Mutations in a nanobody designed against a tail terminator

The target was a tail terminator protein, or possibly one domain of it.

Target sequence: MLYDIVAYLTVHLSDPRWAGVDVAEDIDALAARAGQVDSGTAIIMPWNETGRPQALMGGGFRQKVDVQFVVGTVVRLYDGMMGAERAMAFDAYRSDIEAALAGVVIPGFFEPCELVGGETSPISTGVSIYAQTWATARFLTGA

The binder was a 113-residue nanobody, numbered sequentially along its chain rather than by an antibody convention.

Starting sequence: DVQLQASGGGSVQAGGSLRLSCVASQNISDFIGVGWYRQVPGSQRERVALIDDDDGDYAGSVEGRFTISRDNAKNSIYLQMNNLKPEDSAVYYCRAQGLNGYWGQGTQVTVSS

A model of the two together, with the target as the first chain:
């Protein structure tokens, strides 16, 4: 699951502004990692999974699982950068993420990605995180 | 822990060529992708080239002039830089992308006009 999301975004966040992709296990790890990575790092975090009742009868197990994950973009503010320039930097990263994910079925998943919500996370001195939660689905299969 | 060692930087005149090398401490075929990035002082690091299988993806400013390649047997990643321009001057870093990213130390490339 996380591997598939990381692999997809590594390729599809292709503008030179992107420094790479990282992962965090929870909100505290996300905040800590944001202090350690370069501007233009997308940090992927699992958020929520919900199993649905199994629909198959008889042979084999196959369960649909609704999946939510967070894409947190780290932006570092430079000396002399004006408020409008900072806002434009956020818009560029947001636009790239939305272009890469909206309506797309990531390999390994079965539903198009749908934006759940976005929010600006708490900011340390000179570091901002813009976090978006995305929804998709996968199948859990048995032997 | 993955360690990456970059080399091959140096000074050249415009129009010249350099080949950067990066050696990984483990099998590079285990990574999602491997790539080269560069940084000019006062700017953020930017992606120059990425290779995930046999396909290279390049920044527009270097396409047609730079070629990324890998040698899985030697755990090595290469960047062949041809027709170098002064704006290519930067510190170049290799990166191996697993679930997290691993960086090599930088190697300086300086292109004089």
């Amino acid at each position: 699951m996380l591997y598939d999301i990381v692999a997809y975004l590594t390729v599809h966040l292709s503008d030179p502004r992107w420094a790479g992709v990282d992962v965090a296990e929870d909100i505290d790890a996300l905040a800590a990692r944001a202090g350690q990575v370069d501007s233009g790092t997308a940090i992927i975090m699992p958020w929520n999974e919900t199993g649905r009742p199994q629909a198959l009868m008889g042979g084999g197990f196959r369960q649909k699982v609704d999946v939510q994950f967070v894409v947190g973009t780290v932006v570092r503010l430079y000396d002399g950068m004006m408020g409008a320039e900072r806002a434009m930097a956020f818009d560029a990263y947001r636009s790239d993420i939305e272009a890469a994910l909206a309506g797309v079925v990531i390999p390994g998943f079965f539903e198009p990605c749908e934006l759940v919500g976005g929010e600006t996370s708490p900011i340390s001195t000179g570091v901002s995180i813009y976090a978006q939660t995305w929804a998709t689905a996968r199948f859990l299969t048995g032997a | 822990d993955v360690q990456l060692q970059a080399s091959g930087g140096g000074s050249v005149q415009a129009g010249g060529s350099l080949r950067l090398s990066c050696v990984a401490s483990q099998n590079i075929s285990d990574f999602i992708g491997v790539g080269w990035y560069r940084q000019v002082p006062g700017s953020q690091r930017e992606r120059v080239a990425l290779i995930d299988d046999d396909d290279g993806d390049y920044a527009g400013s270097v396409e047609g002039r730079f070629t990324i390649s890998r040698d899985n047997a030697k755990n090595s990643i290469y960047l062949q830089m041809n027709n170098l321009k002064p704006e290519d001057s930067a510190v170049y870093y290799c990166r191996a992308q697993g679930l997290n990213g691993y960086w090599g130390q930088g190697t300086q490339v300086t292109v004089s006009s």

The site on the target comprised a helix bearing Y3, V6, A7, T10 and V11, a loop from L13 to A19, and a strand from G20 to V23, with R33, D38, S39 and Y93 nearby. All structures and outcomes were computed, not measured in an assay. Each variant was compared with the parent sequence, meaning the best design up to that point.

(1) I32E changed a CDR1 isoleucine that packed against Y3, V6, A7 and T10 of the target helix. In the prediction, the mutation seemed to hurt binding severely, and it was dropped. No reliable pose emerged. A carboxylate is costly to bury, and this largely nonpolar patch probably offered nothing to compensate.

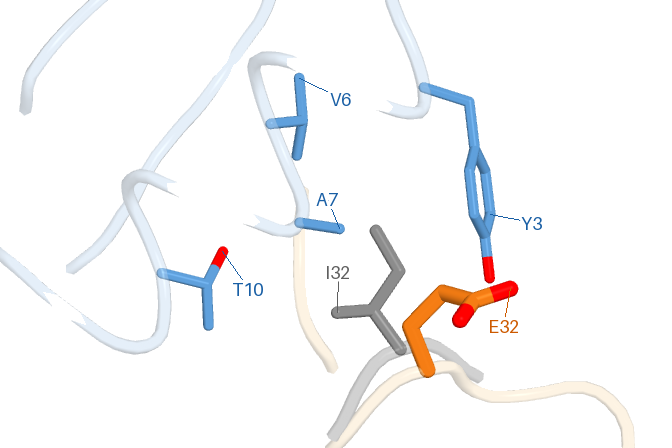
I32E overlaid on the parent pose beside target Y3, V6, A7 and T10, with the old side chain gray, the new one orange and target residues blue. The close-ups each come from a single predicted structure, whose polar contacts are dashed; a bond that most other predictions lack is treated as absent in the text.

(2) G101K replaced a CDR3 glycine whose backbone hydrogen-bonded to target D22. Introduced into the parent sequence, it greatly impaired predicted binding and was discarded. The binder could not be placed with confidence. Although lysine might in principle pair with D22, the position may have lacked room for a side chain or required a backbone shape that glycine adopts most easily.

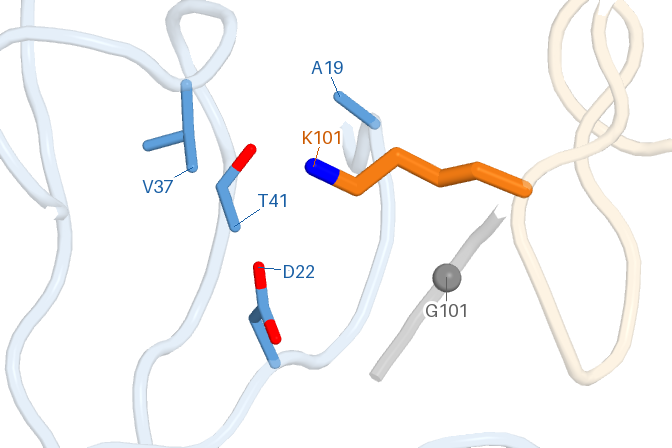
G101K with target A19, D22, V37 and T41.

(3) A59M lengthened a CDR2 residue that only grazed target P16. The mutation was predicted to stabilize the complex and entered the parent sequence. Methionine packed against P16, suggesting that its flexible, nonpolar side chain reached a proline surface that alanine had left mostly uncovered.

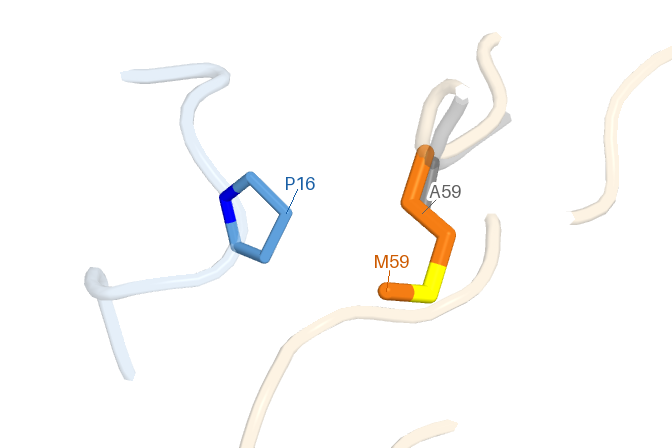
A59M with target P16.

(4) D57Q altered a CDR2 aspartate in marginal contact with target S14. With this mutation, the modelled binder held the target more firmly, and it was carried forward. Glutamine hydrogen-bonded to the backbone of target V11, while binder N100 lost its hydrogen bond to target R33. The likely advantage was that glutamine is longer than aspartate and can donate a hydrogen bond to a backbone carbonyl.

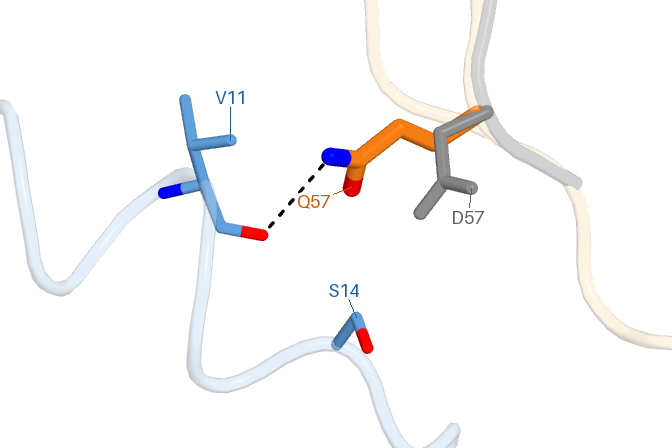
D57Q with target V11 and S14.

(5) D52Y replaced a CDR2 aspartate that rested against target V11. Binding was expected to be neither stronger nor weaker, so the parent sequence was retained. Tyrosine also packed against V11. Elsewhere, binder N100 regained its bond to target R33 and binder I32 lost contact with target T10. The ring apparently added little to the existing contact.

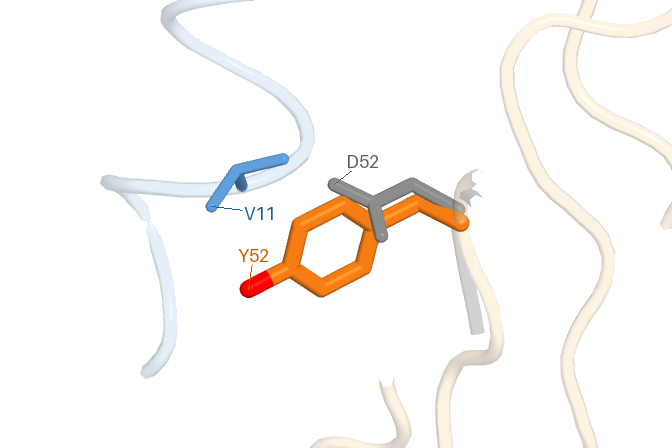
D52Y with target V11.

(6) Q97Y changed a CDR3 glutamine that packed against target T10 and V21 and hydrogen-bonded to the V21 backbone. It seemed to hurt predicted binding badly and was not kept. No dependable pose was obtained. A rigid aromatic ring probably could neither fit between the target's helix and strand nor reproduce the amide's hydrogen bond.

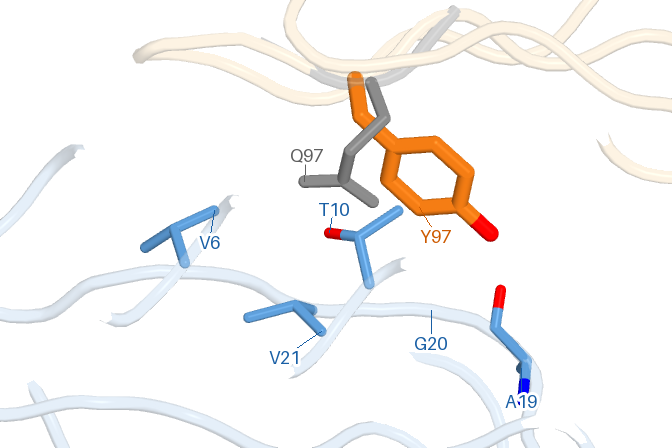
Q97Y overlaid on the parent pose, with target V6, T10, A19, G20 and V21.

(7) I28V shortened a CDR1 residue with no persistent target contact. It did not appreciably alter predicted binding and was set aside. Valine likewise stayed clear of the target, consistent with a conservative change outside the interface. Binder R95 gained a hydrogen bond to the backbone of target A19, without evident benefit.

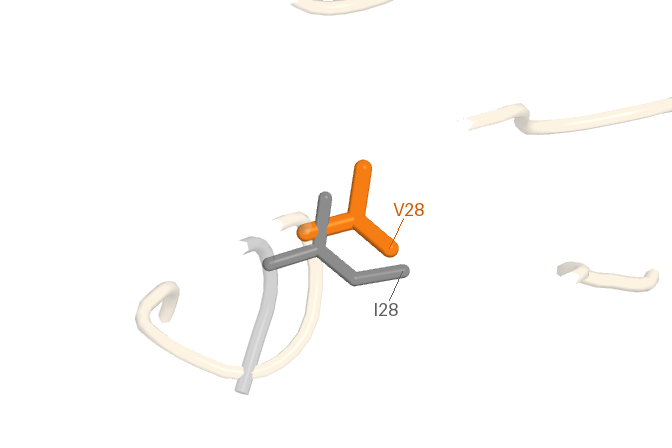
I28V, with no target residue close enough to be drawn.

(8) G33A and V34L together enlarged adjacent CDR1 residues, neither of which touched the target consistently. The pair stabilized the computed complex, and both joined the parent sequence. Binder A33 brushed target T10, while L34 remained out of contact. Binder N100 recovered its bond to target R33, and binder I32 lost contact with target T10. These small shifts did not clearly explain the gain. Firmer support for CDR1 was one possibility, but neither mutation was tested alone.

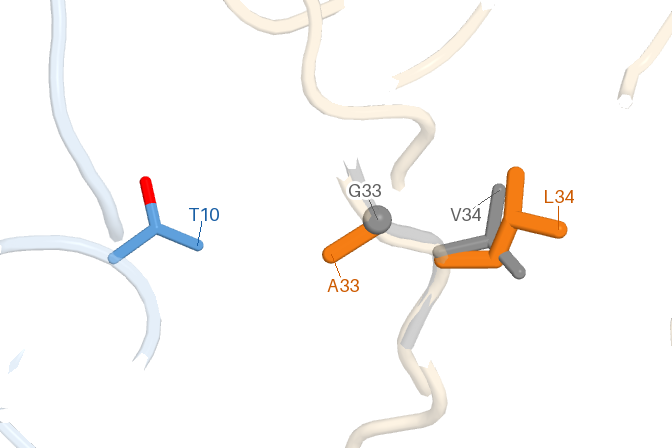
G33A and V34L with target T10.

(9) D52Y was combined with M59A in CDR2, where D52 now only grazed target V11 and M59 packed against target P16. The variant was predicted to hold the target about as firmly, and the parent sequence stood. Y52 packed against V11, A59 kept only a faint contact with P16, and binder Q44 stopped packing against target S39. Either the tyrosine offset the loss of methionine, or methionine mattered less in this background than when first introduced.

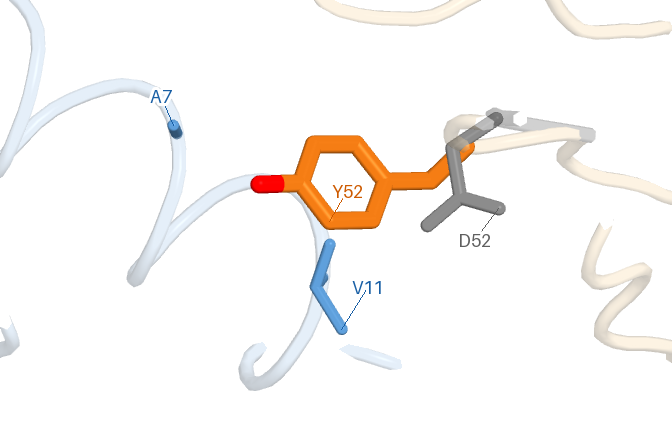
D52Y, from the variant also carrying M59A, with target A7 and V11.

(10) I28V was tested in the updated parent sequence, where I28 still made no regular target contact. There was no reason from the prediction to expect stronger or weaker binding, and isoleucine was retained. Valine again made no lasting contact, so removing a methyl group here appeared inconsequential in both backgrounds.

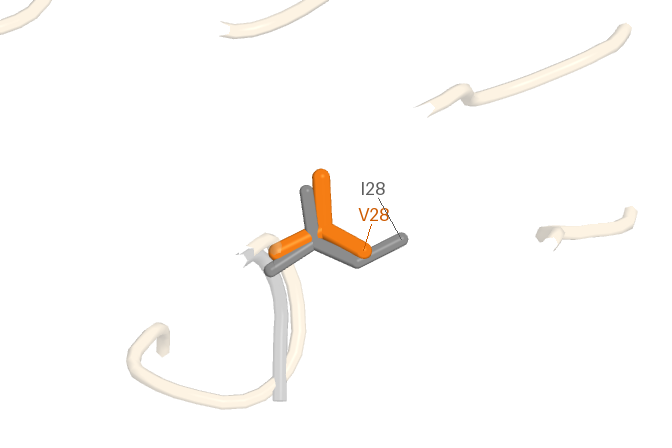
I28V, with no target residue within drawing range.

(11) R95K and G98S changed CDR3 together. R95 packed against target G20, hydrogen-bonded to the V21 backbone and formed a salt bridge with D22, whereas G98 lay at the edge of contact with target V6. The pair seemed to hurt predicted binding and was rejected. K95 bonded to the backbone of target A19 instead, and S98 still only grazed V6. The binder also lost the bond from G101 to target D22 and the packing of W103 against target A19. Lysine kept the charge but probably could not match arginine's reach and multiple hydrogen-bond donors, although the serine may also have contributed.

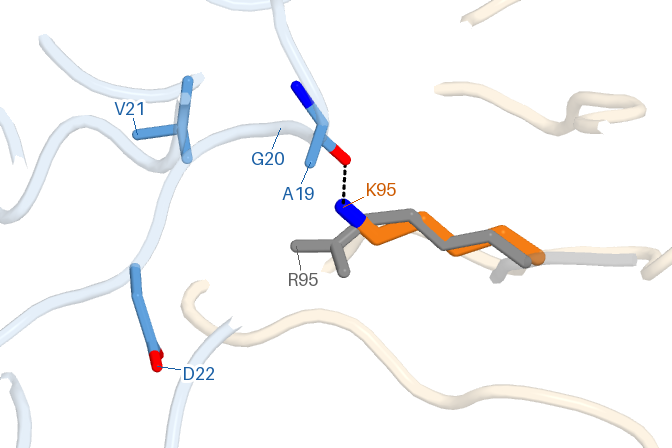
R95K, from the variant also carrying G98S, with target A19, G20, V21 and D22.

(12) M59L and Q97P replaced the methionine covering target P16 and the glutamine that contacted target T10 and V21. Together they sharply impaired predicted binding, and neither was kept. The variant had no credible pose. Proline was the likelier cause, since it removes the side-chain amide and constrains the backbone, and since Q97Y alone had been very unfavorable. The effect of leucine was not isolated.

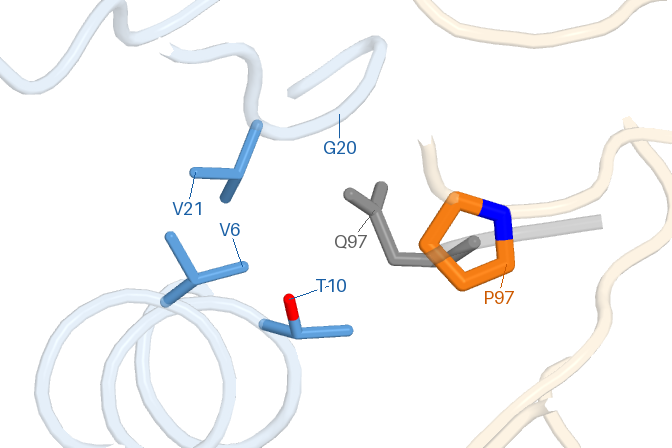
Q97P, from the variant also carrying M59L, overlaid on the parent pose with target V6, T10, G20 and V21.

(13) G101N placed a small polar side chain on the CDR3 glycine whose backbone bonded to target D22. It was predicted to destabilize the complex greatly, so glycine stayed. The pose was again uncertain, as with lysine. Because asparagine is neutral and fairly tolerant of glycine-like backbone angles, lack of space was a plausible explanation for both results.

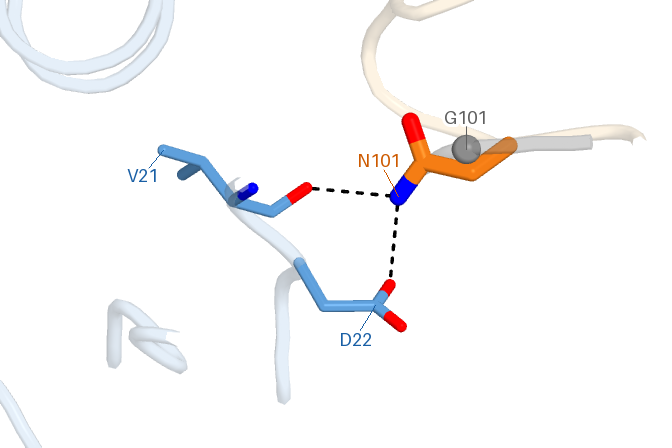
G101N with target V21 and D22.

(14) L50V shortened a CDR2 leucine that packed against target T10. The modelled binder held the target less firmly, and leucine was retained. Valine made no sustained target contact, probably because it was too short to reach T10. A new hydrogen bond from binder R47 to the backbone of target L13 did not make up the difference.

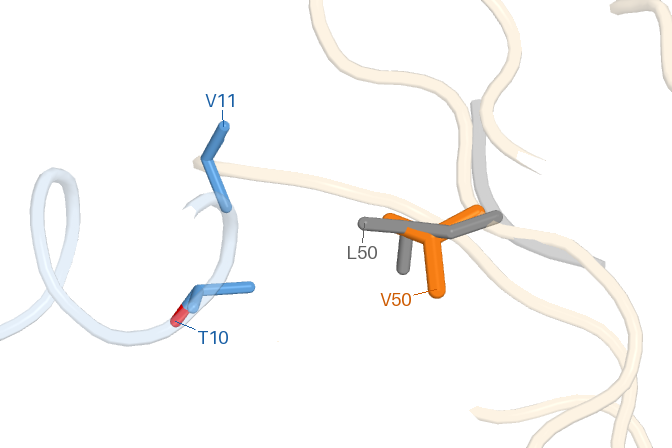
L50V with target T10 and V11.

(15) R95W replaced the CDR3 arginine that engaged target G20, V21 and D22. Binding was expected to be much weaker, and the mutation was discarded. Tryptophan packed against target T10 and made none of arginine's strand contacts. Binder L99, N100 and G101 lost contacts with target V6, R33 and D22, respectively, while binder R47 gained a bond to the backbone of target L13 and binder D52 packed against target V11. The bulky, uncharged ring probably unsettled CDR3 as well as removing the salt bridge.

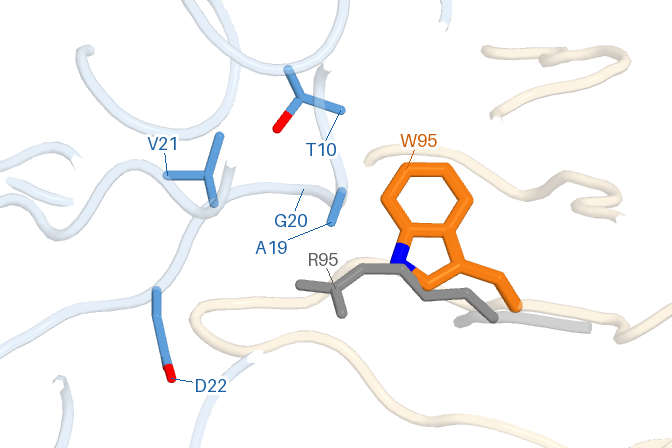
R95W with target T10, A19, G20, V21 and D22.

(16) Q97T and N100Y changed two CDR3 amides. Q97 contacted target T10 and V21, and N100 hydrogen-bonded to target R33 and the V23 backbone. The combination seemed highly damaging to predicted binding and was not adopted. No trustworthy pose resulted. Threonine may have been too short to reach the target strand and tyrosine too large to sit beside it, but their effects could not be separated.

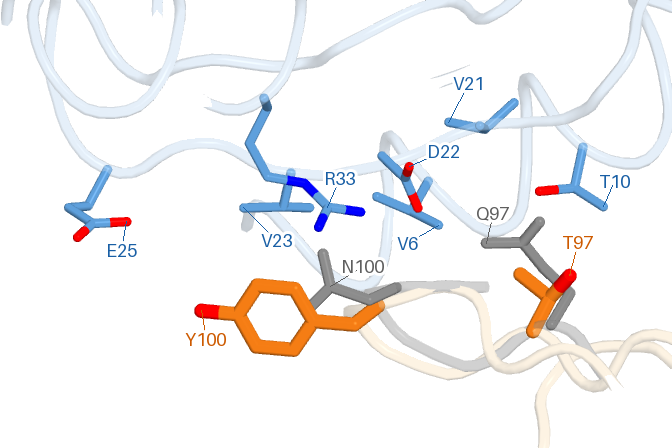
Q97T and N100Y with target V6, T10, V21, D22, V23 and R33.

(17) D52Y was tested alone in the current parent sequence, where the aspartate made only slight contact with target V11. It left predicted binding essentially unaltered and was not carried forward. Tyrosine packed against V11, as before, suggesting that extra contact at this spot was tolerated but of little value.

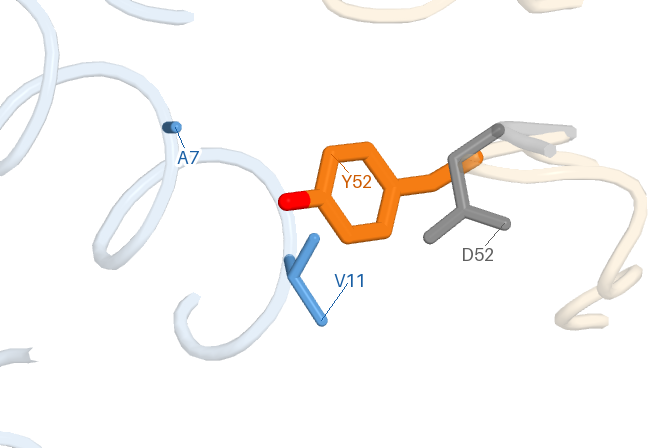
D52Y with target A7 and V11.

The best design was the variant from paragraph 8, carrying G33A, V34L, D57Q and A59M. It was predicted to bind far better than the starting sequence, with moderate confidence in the modelled interface.

Final sequence: DVQLQASGGGSVQAGGSLRLSCVASQNISDFIALGWYRQVPGSQRERVALIDDDDGQYMGSVEGRFTISRDNAKNSIYLQMNNLKPEDSAVYYCRAQGLNGYWGQGTQVTVSS

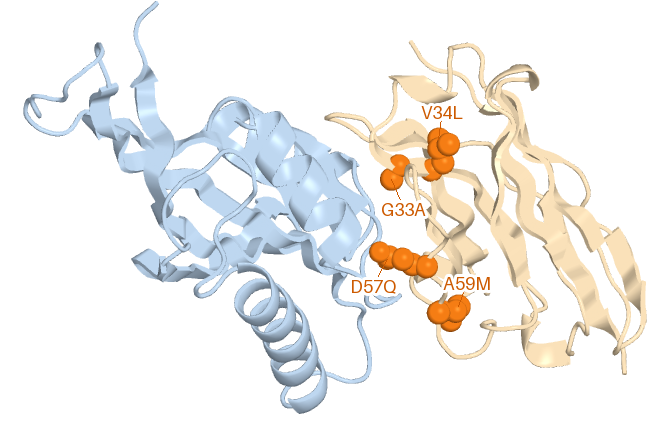
The final complex, with the target pale blue, the binder pale orange and side chains that differ from the start shown as orange spheres.

Overall, the predictions favored nonpolar packing on the target helix and precise polar contacts along its strand. On the helix, binder I32 and L99 covered target Y3 and V6, and binder L50 reached target T10. On the strand, binder R95 paired with target D22, Q97 and N100 bonded to the backbone of target V21 and V23, and G101 approached D22 with its own backbone. Framework residues Y37, Q44, R45, E46, R47 and W103 also contacted the target, including a salt bridge from binder R45 to target D38, but were never mutated.

The predicted gains came from around this core: a neutral hydrogen-bond donor at binder position 57, A33 and L34 as a pair, and, less consistently, a long nonpolar side chain at 59 against target P16. The substitutions tried at binder positions 28 and 52 made little difference. The predictions argued against a negative charge at 32, a shorter side chain at 50, aromatic bulk at 95 or 97, and either side chain tested at 101. Every variant that altered CDR3 fared worse, so its existing residues were the favored choice for this target.